The starting design was a 74-residue minibinder against a DUF4440 domain-containing protein from Acidobacteriaceae.

Target: MTAKTVLQTHHLVFYQALLDQDWSSLAELYADDYSLVRSNGSALSKEEVLTDLQSGDLVFRSIKLTNVLVRLIGSVALLTGDSQTIAERGGVEFVSHFRLVAVYVEDEGRIRLLHFQSTDIPAAHNAWLG

Starting design: ELWVVFSVDLNGNPNDQQSLIFEYDELNPDFEVDEDDFEEDSPEYKKLYEIGLKEYKKRGFKVLGPQTVEVFSA

Predicted complex (target, then binder):
């Protein structure tokens, strides 16, 4: 597992599966004990997040990742970055801007997504508001 | 899209590597890179190498060992 293969997995497998609604590929990418923490603080298991996505209620339209850093510590990768995402919930479009961490592990030659967590970036936060 | 990866081993430890990753256009370079002809002795590699050192410095990282540079399509 390298920074290159982690980014390729994140972009070409994880994001692509979300955009294509490829739940089979997503389920294979997720570790068995995958966990998700959303920006609103809700925590979901692998089964819970797949159920939500399979319902069709949340649909991704566009995902842009910038300011990417990958830290490799043994067999664990910490991918961090900024995302601008266009999605729909219940047919209503919304735009999200958040920082994220994606934790990847290599197990028996397979790269698995173990954890994903996001924190919203406020639209108008700046230092002069002090 | 073409991606650039800058990597360093923290404190010379190959088990603790830090990488900065950009889309090529995000770096806004005044030169082009051919992924198939990208080698360590090329002028493009050397130019990207210096860009990577600047990006680490901007973030407050001290690069104490050799940096590697990779370019790939994704």
């Amino acid at each position: 597992m390298t920074a290159k293969t982690v980014l390729q997995t994140h972009h070409l497998v994880f994001y692509q599966a979300l955009l294509d609604q490829d739940w089979s590929s997503l389920a294979e990418l997720y570790a068995d004990d995958y966990s998700l923490v959303r920006s609103n603080g809700s925590a979901l298991s692998k089964e819970e997040v797949l159920t939500d996505l399979q319902s069709g209620d949340l649909v991704f339209r566009s995902i842009k990742l910038t300011n990417v850093l990958v830290r490799l510590i043994g067999s664990v990768a910490l991918l961090t970055g900024d995302s601008q995402t266009i999605a729909e919930r219940g047919g209503v479009e919304f735009v999200s801007h958040f920082r994220l961490v994606a934790v990847y592990v290599e197990d028996e030659g397979r790269i698995r997504l173990l954890h994903f967590q996001s924190t919203d970036i406020p639209a108008a936060h700046n230092a002069w508001l002090g | 899209e073409l991606w650039v990866v800058f990597s360093v081993d923290l404190n010379g430890n190959p088990n603790d590597q830090q990488s900065l990753i950009f889309e090529y256009d995000e770096l806004n370079p005044d030169f082009e890179v051919d992924e198939d002809d990208f080698e360590e002795d090329s002028p493009e590699y050397k130019k990207l190498y210096e860009i990577g050192l600047k990006e680490y410095k901007k973030r407050g990282f001290k690069v104490l060992g050799p940096q590697t540079v990779e370019v790939f399509s994704a």

The binder's second strand lay along a target strand, with binder N15, Q17, S19 and I21 making backbone hydrogen bonds to target G74, L72, V70 and V68. Binder D16 and E23 formed salt bridges with target R71 and K64, while Q18 and L20 rested on target L69. Binder W3, I21, F72 and A74 covered a neighbouring target helix around L7.

All structures and binding effects described here were computed, not measured. Mutations always refer to the binder, and each round was compared with the working design, the best one up to that point.

## Round 1

Q18R/L20F/R59I/F72Y was predicted to make a far poorer binder. On the pairing strand, R18 left target L69 and brought its positive charge close to target R71, a likely source of repulsion. F20 spread across target N67, V68 and L69, while Y72 kept target K4 but lost L7 and Q8.

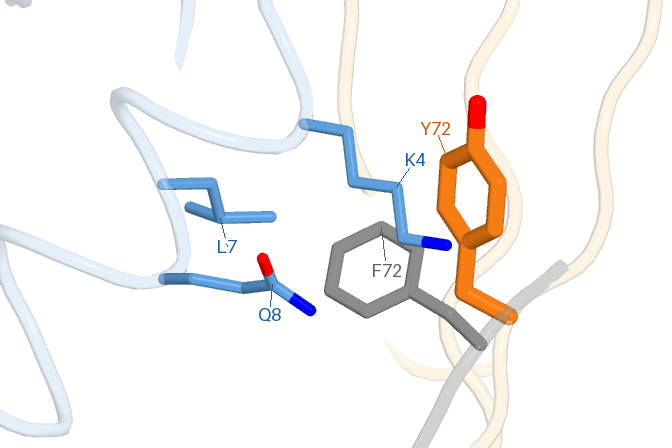
F72Y beside target K4, L7 and Q8, with the old side chain gray, the new one orange and target residues blue. In every panel, a dashed line is a polar contact in that particular model; the description keeps to bonds found in a majority of the models.

## Round 2

Incorporating W3G/Q18F/I21M/F61Y sharply reduced predicted affinity. The complex could not be placed reliably, so the new contacts were unknown. Glycine removed the ring that had covered target L7 and H11 and may also have destabilized the binder's first strand, though its effect was not isolated.

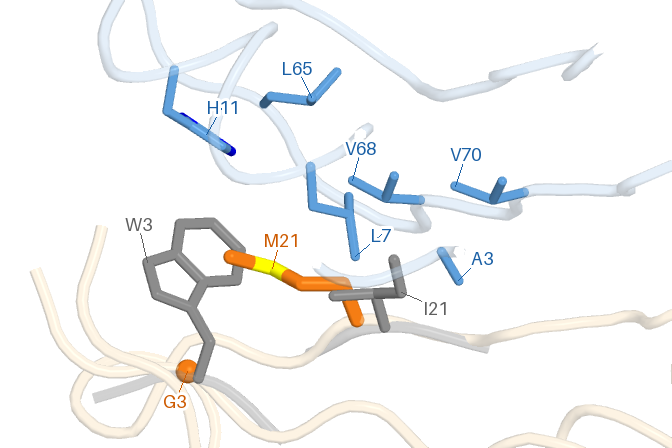
I21M and W3G with target L7, H11, V68 and V70.

## Round 3

Following L10K/E23D/F61Y/F72Y, the binder was expected to hold about as tightly as before. K10 put a like charge near target R71, the shorter D23 lost the salt bridge to target K64, and Y72 again kept only target K4. These losses appeared tolerable, suggesting that F72Y alone did not explain round 1.

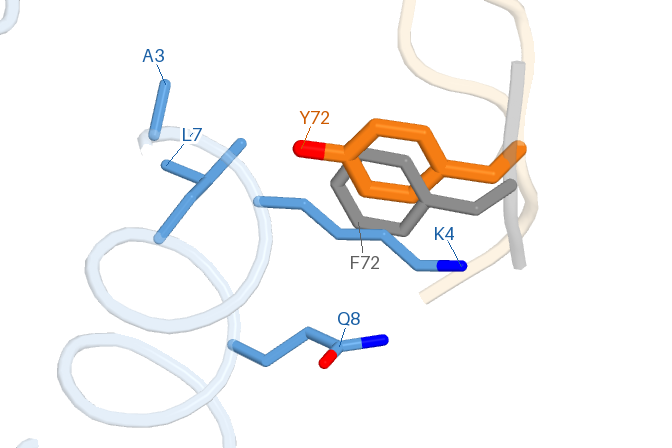
F72Y with target A3, K4, L7 and Q8.

## Round 4

With N15S/Q17P included, the binder was predicted to underperform the working design. P17 still paired with target L72, but S15 lost the backbone bond to target G74, and binder D16 lost its salt bridge. This end of the pairing strand may have loosened.

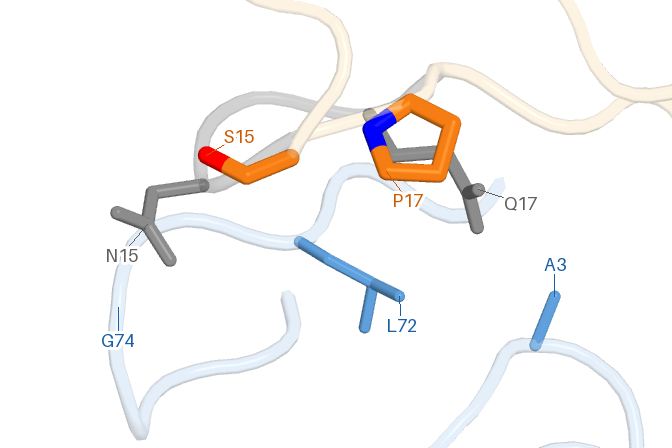
Q17P and N15S with target A3, L72 and G74.

## Round 5

E1K/Q17M/I21T/E23V left a much weaker binder in the prediction. The small, polar T21 kept its backbone bond but no longer reached target V70, plausibly underfilling the hydrophobic patch between the target's helix and strand. V23 could not bridge to target K64, and binder W3 and N15 lost their holds on target L7 and G74.

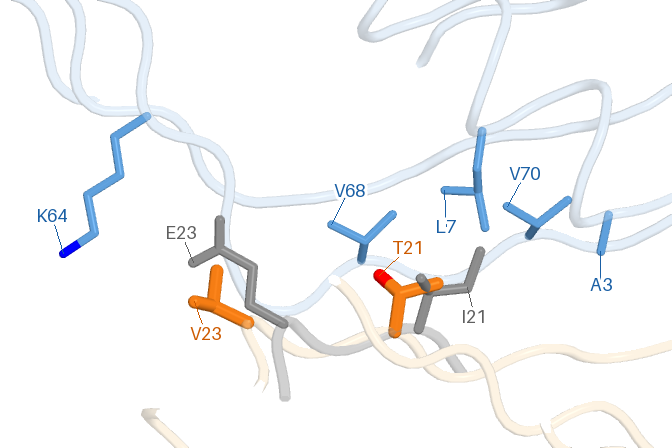
I21T and E23V with target L7, K64, V68 and V70.

## Round 6

Adding D16P/I21M cut computed affinity steeply. M21 retained isoleucine's contacts and also reached target A3. P16 gave up the salt bridge to target R71, and the adjacent backbone bond to target G74 disappeared. Proline constrains the backbone and lacks an amide hydrogen, so it may have distorted the strand.

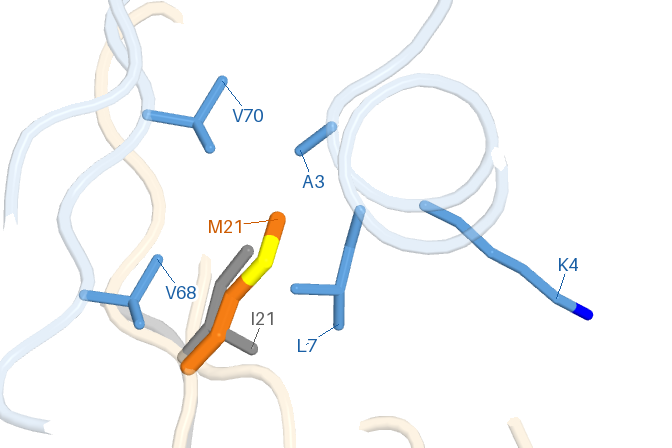
I21M with target A3, L7, V68 and V70.

## Round 7

After Q17E/I21M, modelled binding was weaker. E17 preserved the contacts with target L72, M21 again reached target A3, and binder W3, R59 and S73 picked up contacts with the target. These gains did not explain the decline.

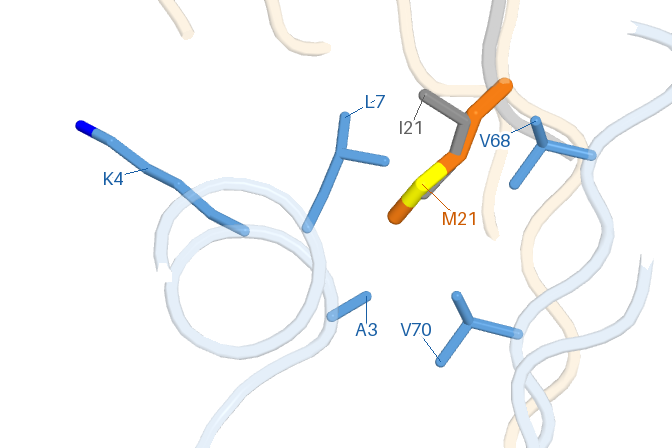
I21M among target A3, K4, L7, V68 and V70.

## Round 8

Carrying N15Q/S19A/E26S/E70D, the binder was predicted to fall far behind the working design. No dependable binding geometry emerged. Binder positions 15 and 19 had both paired with the target backbone, but the loss could not be traced to any one mutation.

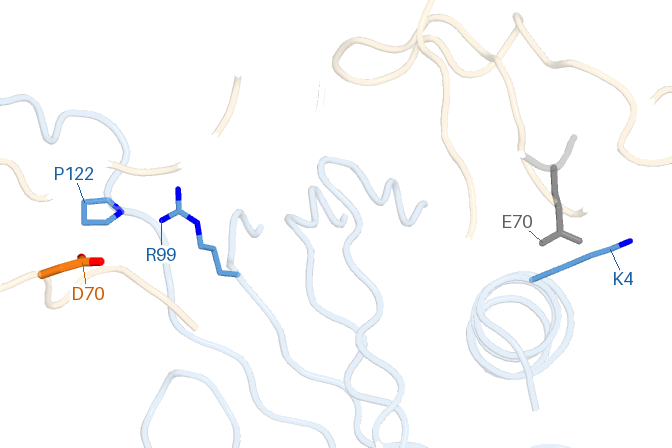
E70D, laid onto the earlier design's pose, with target K4, R99 and P122.

## Round 9

P29A/S73Y was predicted to give a better binder, and it became the working design. Loop residue A29 made no lasting target contact, and Y73, on the third strand, only grazed target Q8. Binder Q18 traded its packing on target L69 for a hydrogen bond to the target V70 backbone. The benefit may have been indirect, since tyrosine generally suits strands better than serine.

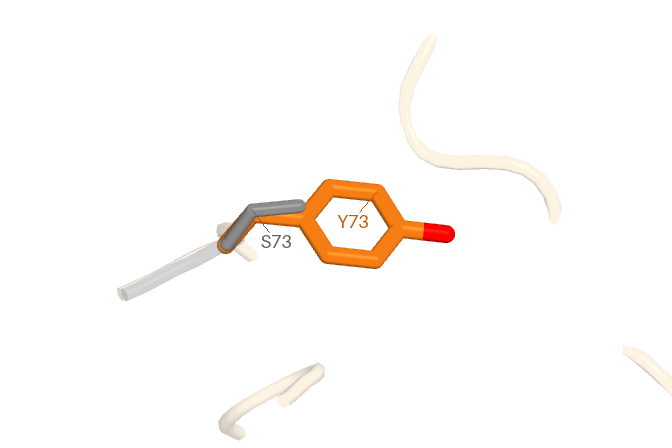
S73Y, with no target residue close enough to be drawn.

## Round 10

Introducing N15D/Q67L left predicted affinity about the same, and the pair was not kept. D15, similar in shape to asparagine, preserved the backbone bond to target G74. L67 made no persistent contact, and binder Q18 returned to target L69.

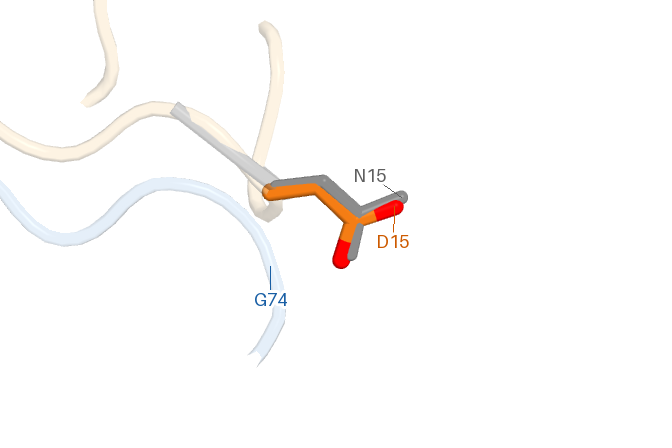
N15D beside target G74.

## Round 11

Following N15Q/Q17M, the binder was expected to bind less tightly. The longer Q15 lost the backbone bond to target G74, and M17 still paired with target L72 but no longer packed against it. Together with rounds 4 and 10, this suggested that the loop preferred asparagine's shape at position 15.

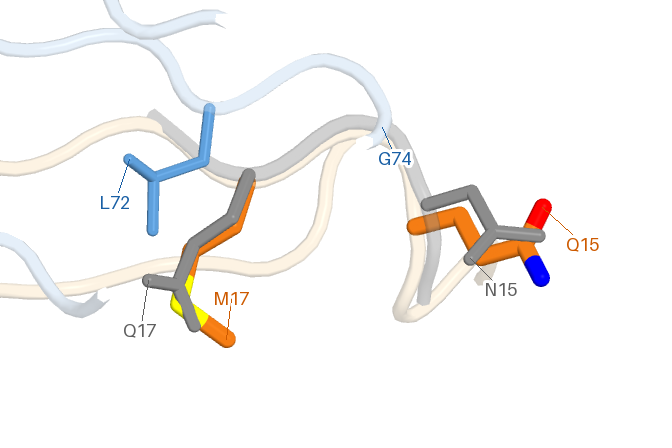
Q17M and N15Q with target L72 and G74.

## Round 12

With Q18N/F61L, the binder was predicted to outbind the working design, and both mutations were carried forward. N18 packed on target L69 in place of glutamine's hydrogen bond to target V70, and loop residue L61 brushed L69 too. The smaller side chains may have fitted better around this leucine, though neither was tested alone.

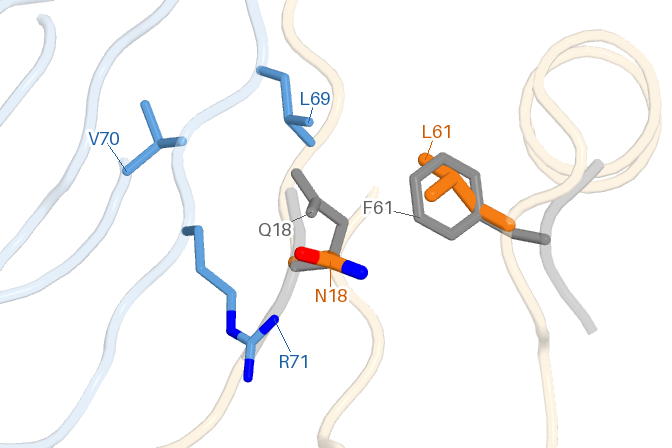
Q18N and F61L with target L69, V70 and R71.

## Round 13

N18I/E23P/E26D/L61F made a poorer binder by prediction. I18 and F61 both packed on target L69, but P23 lost the salt bridge to target K64 and D26 lost contact with target T66. Since that bridge had seemed dispensable in round 3, proline in the strand or the added bulk near L69 may have mattered more.

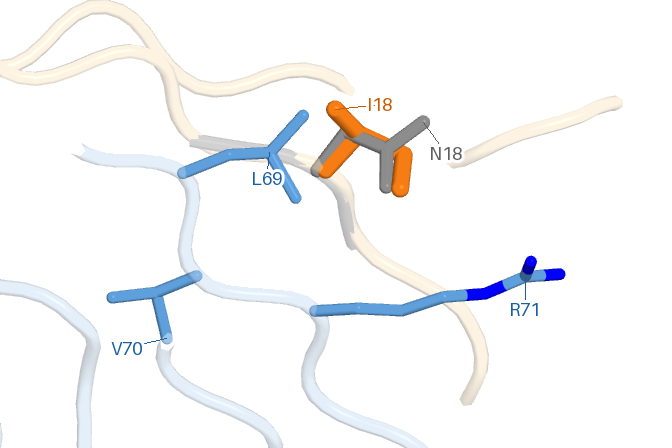
N18I with target L69, V70 and R71.

## Round 14

Incorporating Q17T/E26D lowered predicted affinity. T17 kept the backbone bond to target L72 but lost the packing against it, while D26 exchanged packing on target T66 for a salt bridge to target K64. In this setting, the new bridge apparently did not cover the losses.

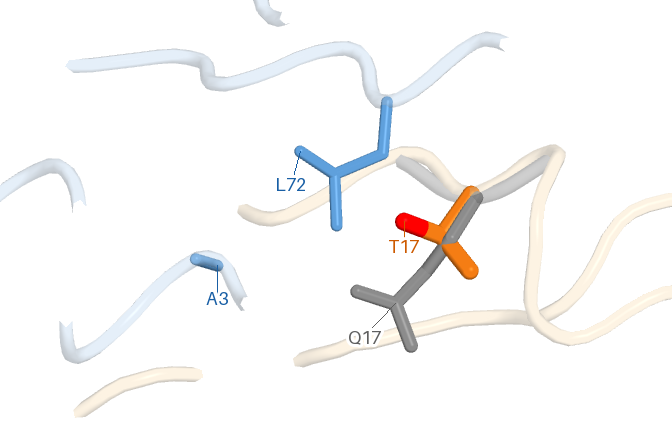
Q17T with target A3 and L72.

## Round 15

After V5A/L10V/Q17T/E26D, modelled binding was tighter, and all four mutations entered the working design. T17 and D26 behaved as in round 14, so the reversal came from adding V5A/L10V. Those smaller residues drew back from target A3 and R71, while binder Y73 gained a backbone hydrogen bond to target Q8 and binder A74 packed on it. Trimming them may have let the binder settle against the helix.

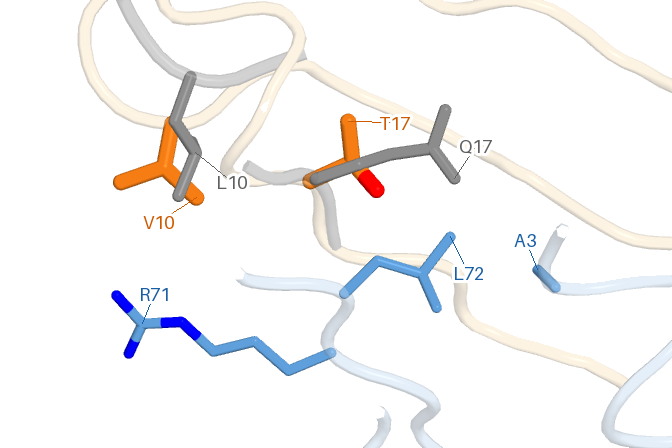
Q17T and L10V with target A3, R71 and L72.

## Round 16

With I21V/A74R included, the binder was expected to trail the working design. V21, one carbon shorter, lost target A3 and V70. The terminal R74 hydrogen-bonded to target H11, but binder D26, E70 and F72 lost contacts with target K64, K4 and Q8, respectively. An underfilled patch was again a plausible cause.

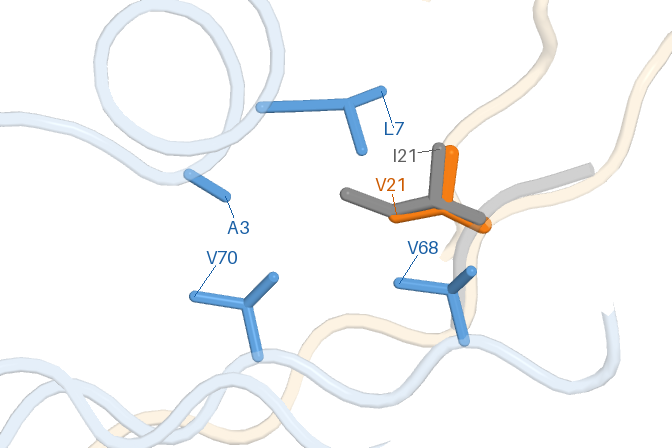
I21V with target A3, L7, V68 and V70.

## Round 17

I21T/F72L was predicted to leave a far weaker binder. L72 on the binder kept phenylalanine's partners on the target helix, whereas T21 packed only on target L7, although its backbone bond survived. As in round 5, threonine seemed too small and polar for the site.

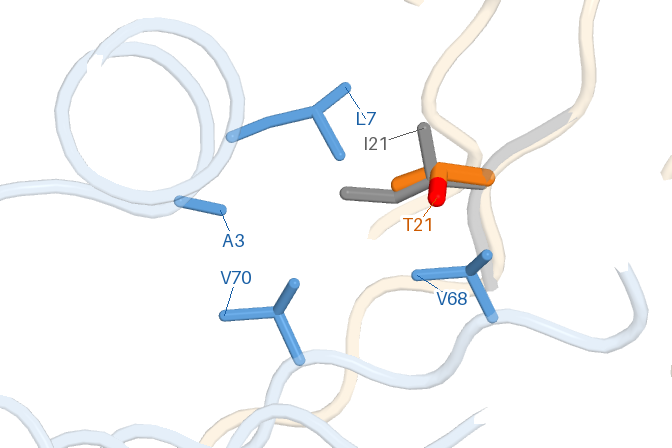
I21T with target A3, L7, V68 and V70.

## Round 18

Adding D16N/I21M hardly altered computed affinity, and the working design stayed as it was. M21 covered the same target residues as isoleucine, and the neutral N16 lost the salt bridge to target R71. Both changes appeared tolerable here, which made proline the likelier problem in round 6.

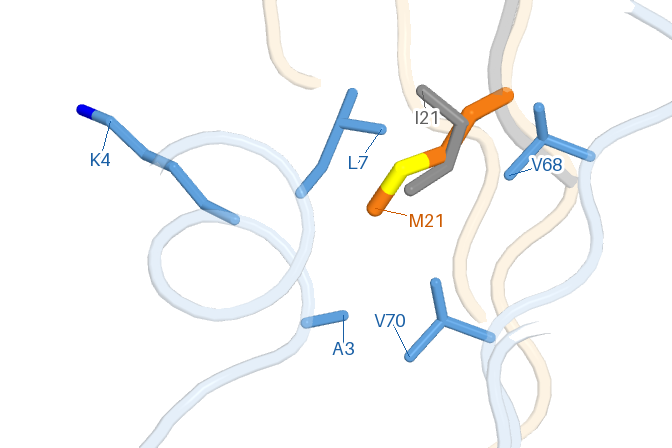
I21M next to target A3, L7, V68 and V70.

## The final design

The best design came from round 15 and carried V5A/L10V/Q17T/Q18N/E26D/P29A/F61L/S73Y. It was predicted to bind far better than the start, with a confidently modelled interface.

Final design: ELWVAFSVDVNGNPNDTNSLIFEYDDLNADFEVDEDDFEEDSPEYKKLYEIGLKEYKKRGLKVLGPQTVEVFYA

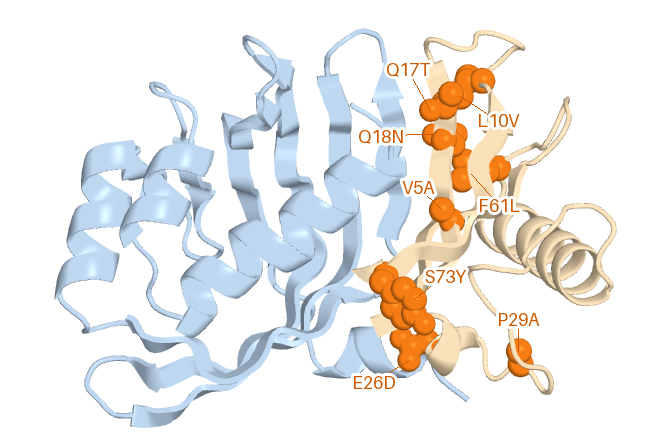
The final complex, with the target pale blue, the binder pale orange and the side chains that differ from the start as orange spheres.

## What the target wants

The predictions favored a binder strand paired with target V68, V70, L72 and G74 through the backbones of binder positions 21, 19, 17 and 15. Position 21 appeared to need a hydrophobic side chain large enough to span target L7, V68 and V70. Isoleucine served, methionine was at best its equal, and every variant with valine or threonine fared worse. Position 15 did best with asparagine or aspartate.

The best models covered the target helix with binder W3 and F72, with Y73 and A74 meeting target Q8. They placed a compact asparagine at binder position 18 and L20 over target L69, and small residues at binder positions 5 and 10. Acidic binder residues 16, 23 and 26 complemented target R71 and K64, although the bridges from 16 and 23 could each be lost with little predicted cost.

The predictions argued against proline in the pairing strand, arginine or bulky hydrophobes at position 18, and stripping away W3. These cautions all came from combined mutations, whose predicted effects could reverse with changes elsewhere in the binder.